Student: This site mixes exposed aromatic rings with acidic and basic side chains. How does a binder cover the rings without stranding a charge away from water? The target is a Beta-lactamase-inhibitor-like PepSY-like domain-containing protein from Bacteroidota.

Target sequence: MRYELVFPNKIKIADKEVVFPNETVITKIQSLSEVVCFNTSPLESDLDWNNSKTHQIWKERCKNNPSELFCYTINGNLKWKFAEGNVVGFGKIDLEKLTESDFITPEHYKKYMEKYRDKELIEVYSSNWPYDFRYVVDANTGEIYDKIESR

Starting minibinder, 86 residues: SSVERLLKAALEFLEENKGKVMVSLSDLKKIAKKAKVVISENDLEILSNLLKSRWFAKDGKLTADDVKDIARDFIRMNRGFLIRIQ

Tutor: Each mutation is judged against the parent, the best design so far. All structures and outcomes here are computed, and no experiment confirms them.

Student: Do F56->Y and D59->E together weaken predicted binding?

Tutor: No, they strengthen it, and this variant becomes the parent. In binder helix 3, Y56 keeps the backbone hydrogen bond to target H55 and the contacts with W58 and K59, and also reaches C62. Loop residue 59 only grazes H55 either way. The added reach may help, but neither mutation is isolated.

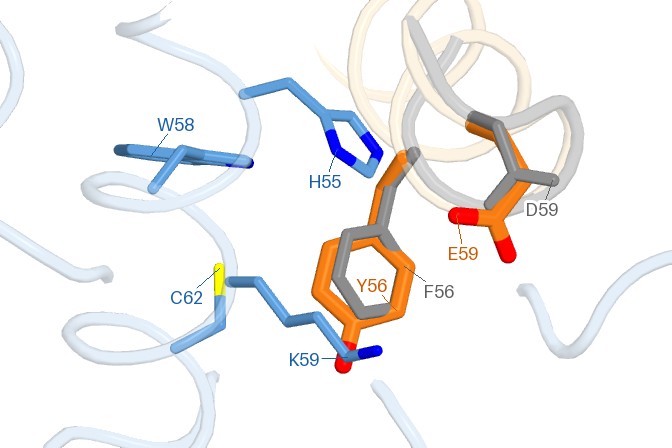
F56->Y and D59->E near target H55, W58, K59 and C62, with old side chains gray, new ones orange and target residues blue. These views use one predicted model apiece and draw its polar contacts as dashes; the text counts only contacts that most of the models share.

Student: Categorise V21->I with E59->F: is the pair predicted to enhance affinity, reduce it or be neutral?

Tutor: Roughly neutral, so the parent stays. Binder loop residue V21 makes a backbone hydrogen bond with target W49 and touches W49, N51 and S52, whereas I21 meets N50 instead. F59 still only skims H55. Contacts are rearranged with no clear gain.

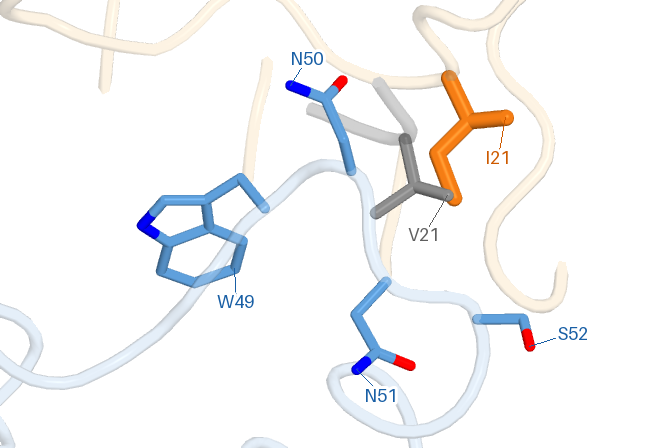
V21->I beside target W49, N50, N51 and S52.

Student: Is predicted binding better after N49->S and R84->Y, or not?

Tutor: Not. It's worse. In binder helix 3, serine preserves the hydrogen bond from N49 to the backbone of target V88. Loop residue 84 trades a salt bridge with target D146 for contact with I148. Losing that charge pair may be the cost, though the smaller serine could contribute.

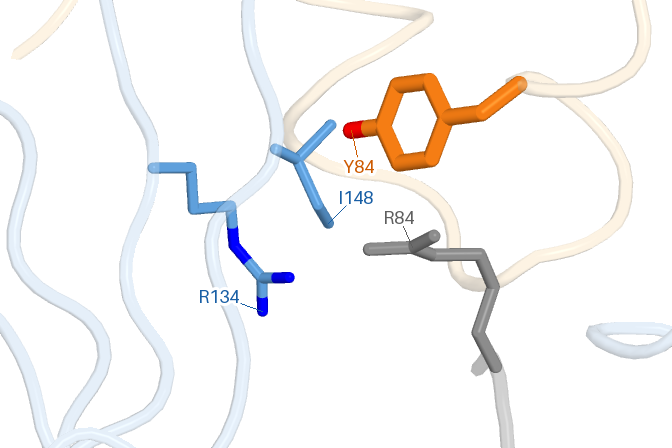
R84->Y near target R134 and I148, with the old binder laid onto the new pose.

Student: What is the expected outcome of L50->R with E59->Y, relative to the parent?

Tutor: Likely much impaired. Binder L50, in helix 3, rests against target V88 and D132. Arginine leaves V88, forms a salt bridge with D132 and bonds to the F133 backbone, while binder F74 loses target Y125. Y59 touches H55 and hydrogen-bonds to K59. The new polar contacts may not repay the cost of taking a charge out of water.

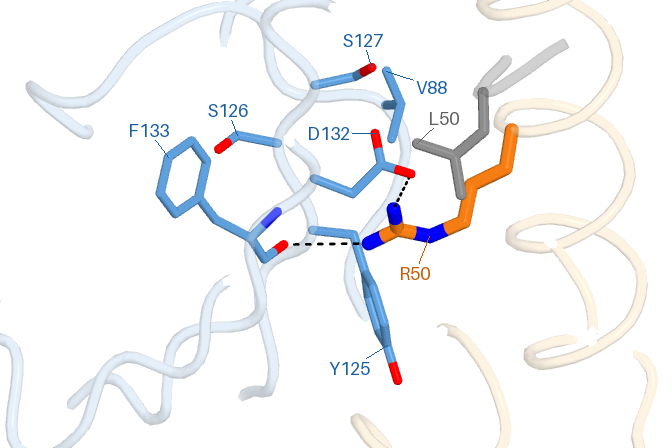
L50->R among target V88, Y125, D132 and F133.

Student: Do A57->V and F74->M weaken binding in the prediction?

Tutor: Yes, they do. Binder residue 57 touches target W129 either way, but in helix 4, methionine fails to keep F74's contact with target Y125. Binder W55 and Y56 also lose target W58. The missing ring or crowding by the branched valine could be responsible.

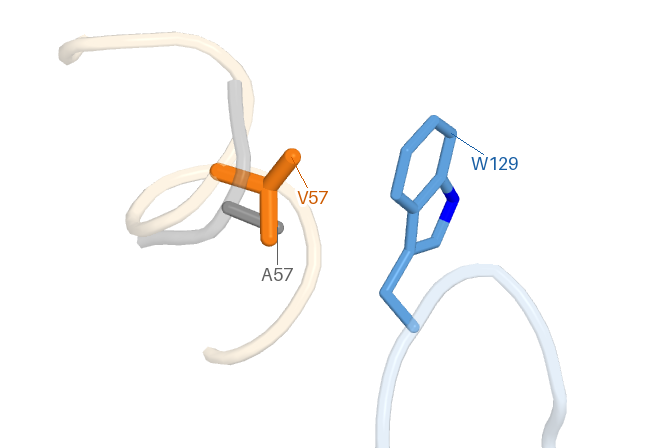
A57->V against target W129.

Student: How would you categorise the predicted effect of M77->E?

Tutor: Strongly affinity-reducing. From binder helix 4, M77 spreads across target Y125, D132, F133, R134 and S150. Glutamate retains only the last two. A flexible nonpolar chain seems to suit this patch, whereas a carboxylate sacrifices packing and brings negative charge toward D132.

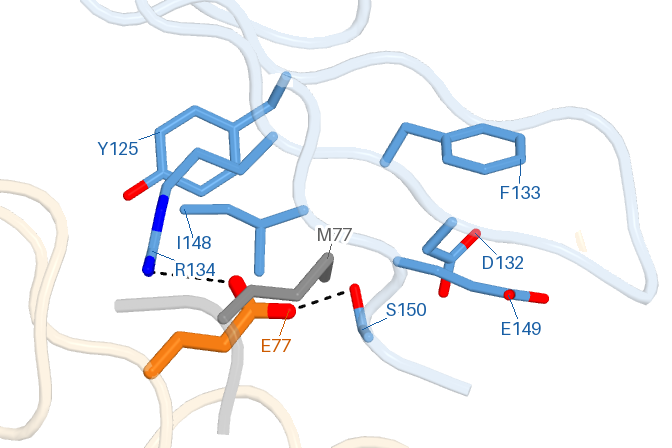
M77->E beside target Y125, D132, F133, R134 and S150.

Student: Is binding expected to be better with E59->F alone?

Tutor: No, worse. The ring settles against target H55, but binder Y56 loses C62, I85 loses Y112, and R76 loses a hydrogen bond to the E149 backbone. Since E59->F is about neutral alongside V21->I, that mutation may compensate, although the contacts do not show how.

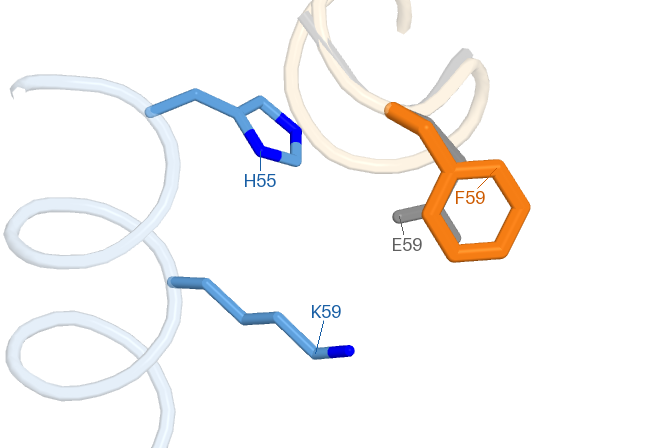
E59->F near target H55 and K59.

Student: Report the expected outcome of N49->Q with F74->E.

Tutor: Likely far below the parent. The model cannot place this binder with confidence, so there are no new contacts to read. Glutamine lengthens the side chain that bonds to the backbone of target V88, and glutamate replaces the ring against Y125 with a charge. Either could be disruptive.

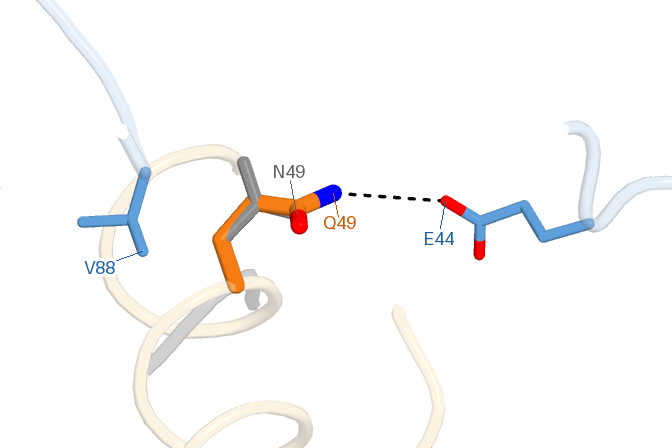
N49->Q near target E44 and V88.

Student: Does S24->T weaken predicted binding?

Tutor: No, it strengthens it, giving a new parent. Binder loop residue S24 has no lasting contact with the target, while threonine lies against W49. Its extra methyl group plausibly covers more of that ring. The gain comes even though binder I46 loses target G89 and K52 loses packing with E44.

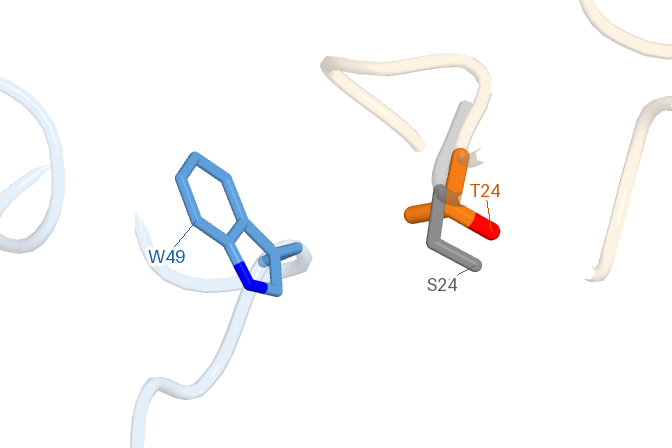
S24->T beside target W49.

Student: Where does M77->P fall: predicted to enhance affinity, reduce it or leave it alone?

Tutor: It reduces it. Proline gives up the whole patch that methionine covers and only brushes target D102. Binder N78 also loses its hydrogen bond to Y125, and F81 leaves Y112. Proline is short and lacks a backbone NH, so it may disturb helix 4 as well.

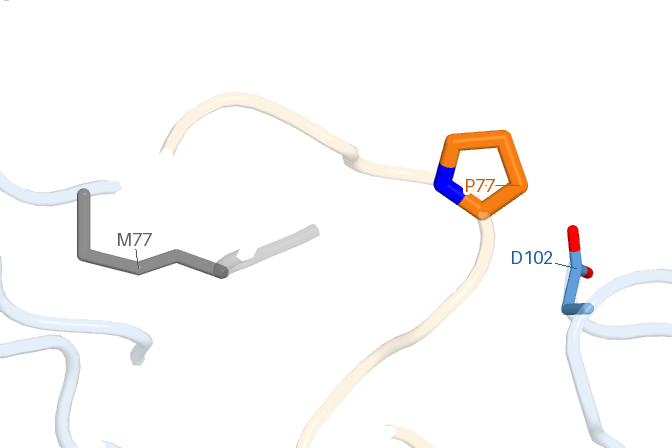
M77->P near target D102, with the old binder laid onto the new pose.

Student: Is predicted binding better with W55->F, M77->P and I83->A together?

Tutor: No, it's worse. In binder helix 3, F55 keeps target W49 and H55 and adds T54, but loses W58. P77 again abandons its patch, and loop residue 83 hardly meets I104 either way. The binder sits differently, losing the backbone bonds from Y56 and G60 to target H55. Proline alone already hurts, so the other mutations' effects remain unclear.

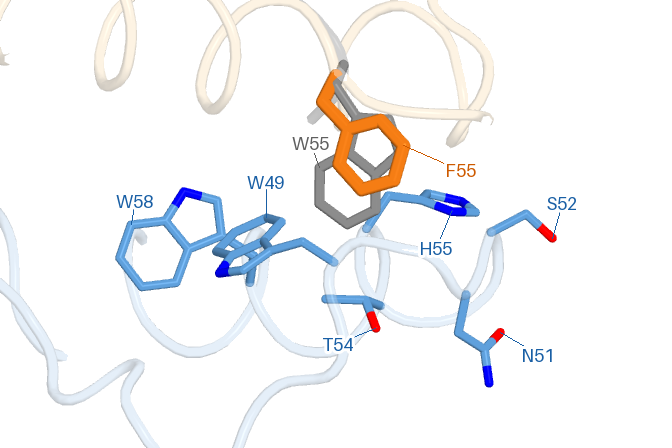
W55->F among target W49, T54, H55 and W58.

Student: What is expected of Y56->L, K58->G and I85->L against the parent?

Tutor: Likely improved binding, and all three are carried forward. Binder L56 keeps the backbone bond to target H55 and nestles against W58, K59 and C62, so a ring appears unnecessary there. Loop residue K58 has no regular partner, but G58 makes a backbone bond to H55 as G60 loses its own. Glycine's flexibility may permit that geometry. L85 gives up target I104. No single mutation can take the credit.

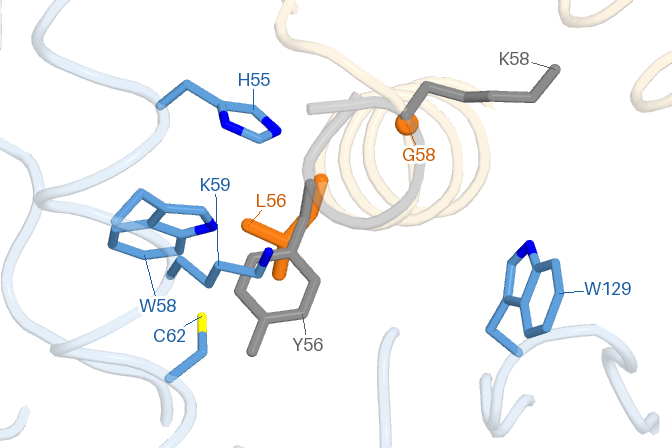
Y56->L and K58->G near target H55, W58, K59, C62 and W129.

Student: Are K20->Y and G60->D predicted to weaken binding?

Tutor: Yes, they are. Binder loop residue K20 hydrogen-bonds to target N50, and tyrosine keeps a bond there through the backbone. D60 presses closer to H55 than glycine does. The contacts offer no clear explanation, though replacing glycine may strain the loop.

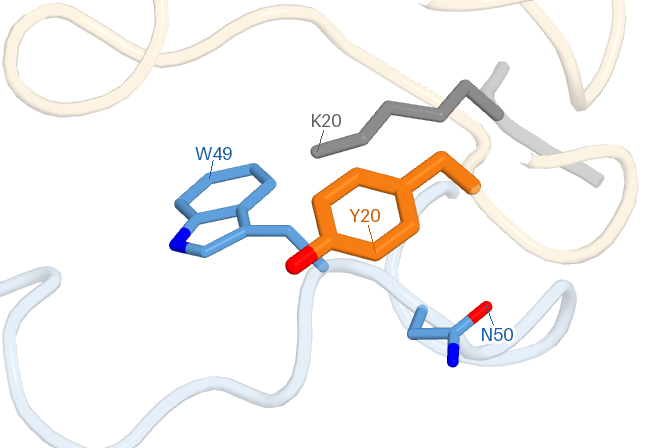
K20->Y beside target W49 and N50.

Student: Categorise the predicted effect of K8->E, E45->Q and N78->K.

Tutor: About affinity-neutral, so the parent stands. Binder residue 8, in helix 1, stays off the interface. In helix 3, Q45 loses the salt bridge to target K28. In helix 4, K78 swaps hydrogen bonds with Y125 and R134 for a salt bridge with E123. These changes may cancel out.

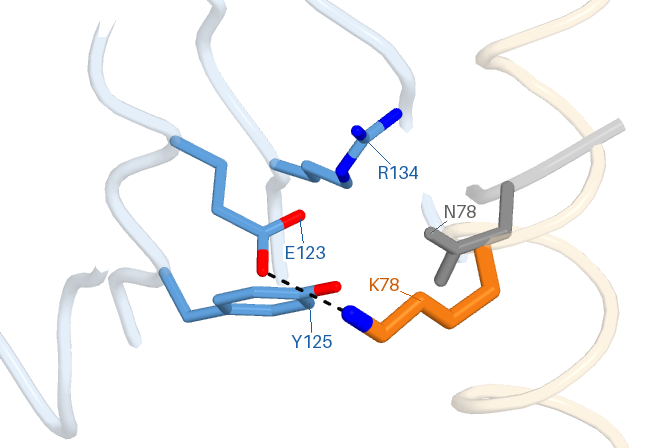
N78->K near target E123, Y125 and R134.

Student: Is modelled binding better after N42->L and W55->H, or not?

Tutor: Not. It's far worse. In binder helix 3, L42 touches target F90 but cannot make asparagine's hydrogen bonds to K28 and E123. Binder W55 spans target W49, T54, H55 and W58, while the smaller, more polar histidine keeps only target H55. Both losses are plausible causes.

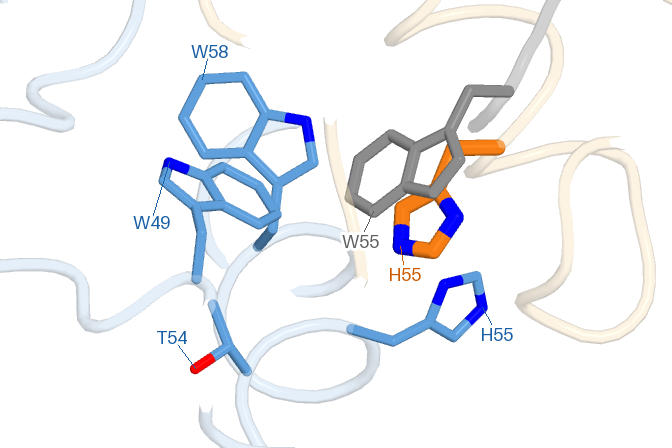
W55->H among target W49, T54, H55 and W58.

Student: Report the expected outcome of D73->S with R76->K.

Tutor: Likely comparable to the parent, which stays. Both lie in binder helix 4. Serine removes a negative charge near target D132 and hydrogen-bonds to D132 and S150. K76 keeps S150 but loses R151. Relieving the repulsion looks attractive, yet binder N42 loses its bond to E123 and E45 its salt bridge to K28, perhaps offsetting it.

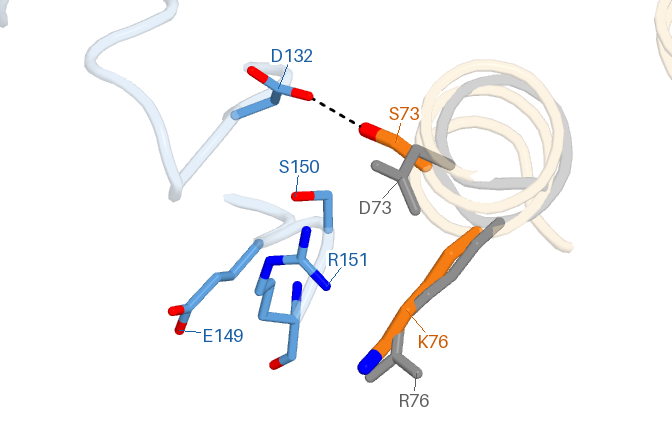
D73->S and R76->K near target D132, E149, S150 and R151.

Student: Do L50->K and I83->M weaken predicted binding?

Tutor: Yes. Binder K50 leaves target V88 and D132 to hydrogen-bond with S150, M83 loses hold of D102 and I104, and the binder settles in a different position. Both variants with a positive charge at 50 lose V88 and fare worse, which suggests a nonpolar preference, though each carries a second mutation.

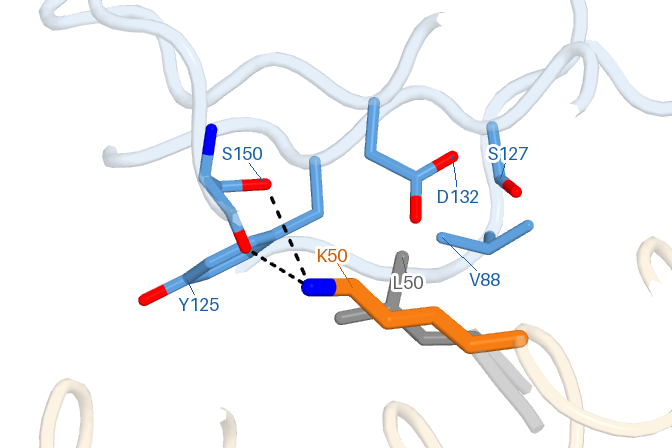
L50->K among target V88, Y125, S127, D132 and S150.

Student: Which category does the prediction give R76->K alone?

Tutor: Affinity-neutral, and the parent is retained. Binder K76 still meets target S150 and drops R151, so that contact seems dispensable. This also suggests that D73->S adds little overall in the paired variant.

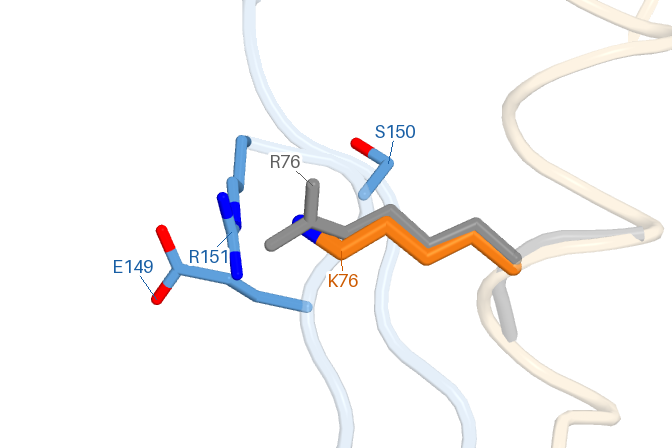
R76->K beside target E149, S150 and R151.

Student: Is binding expected to be better after I46->A and N78->P?

Tutor: No, far worse. In binder helix 3, A46 still touches target Y125, with a much smaller side chain. P78 has a backbone bond to R134 but loses the hydrogen bond to Y125, and binder M77 loses that ring too. Thinner coverage of Y125 and distortion of helix 4 could both contribute.

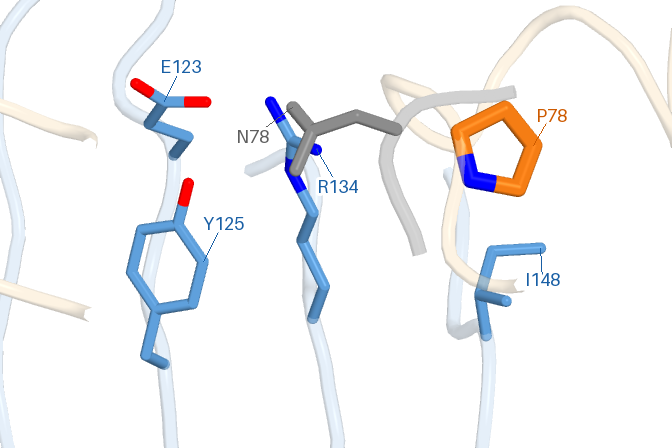
N78->P near target E123, Y125, R134 and I148.

Student: Which design is best overall?

Tutor: The parent carrying S24->T, F56->L, K58->G, D59->E and I85->L. It has a confidently modelled interface and is predicted to bind far better than the start.

Final sequence: SSVERLLKAALEFLEENKGKVMVTLSDLKKIAKKAKVVISENDLEILSNLLKSRWLAGEGKLTADDVKDIARDFIRMNRGFLIRLQ

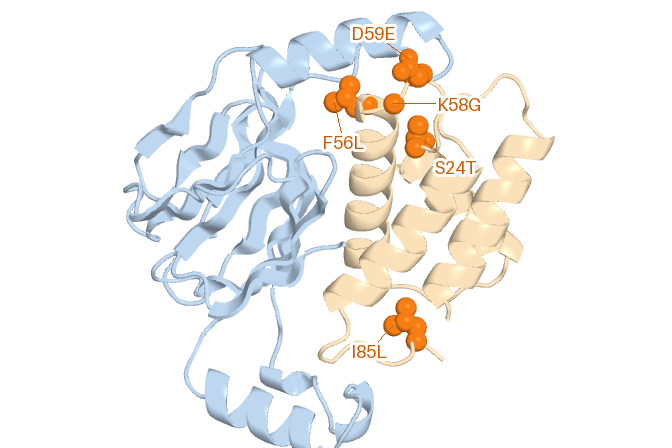
The final complex, with the target pale blue, the binder pale orange and side chains that differ from the start as orange spheres.

Student: So what does this target want from a binder?

Tutor: The predictions favor covering two aromatic regions. Around target W49, H55 and W58, they favor a large ring at binder position 55, a hydrophobic side chain such as leucine at 56, and threonine at 24, with glycine at 58 supplying a backbone bond. Around target V88, Y125 and F133, they favor nonpolar I46, L50, F74 and M77, with polar N42, N49 and N78 providing hydrogen bonds. Single mutations support T24 and M77 most directly, while the rest is inferred from combinations.

Position 76 accepts lysine or arginine. The predictions argue against charges at 50, 74 and 77, proline at 77 or 78, shrinking W55, and phenylalanine alone at 59. In these models, a new salt bridge or hydrogen bond is generally a poor trade for lost nonpolar packing.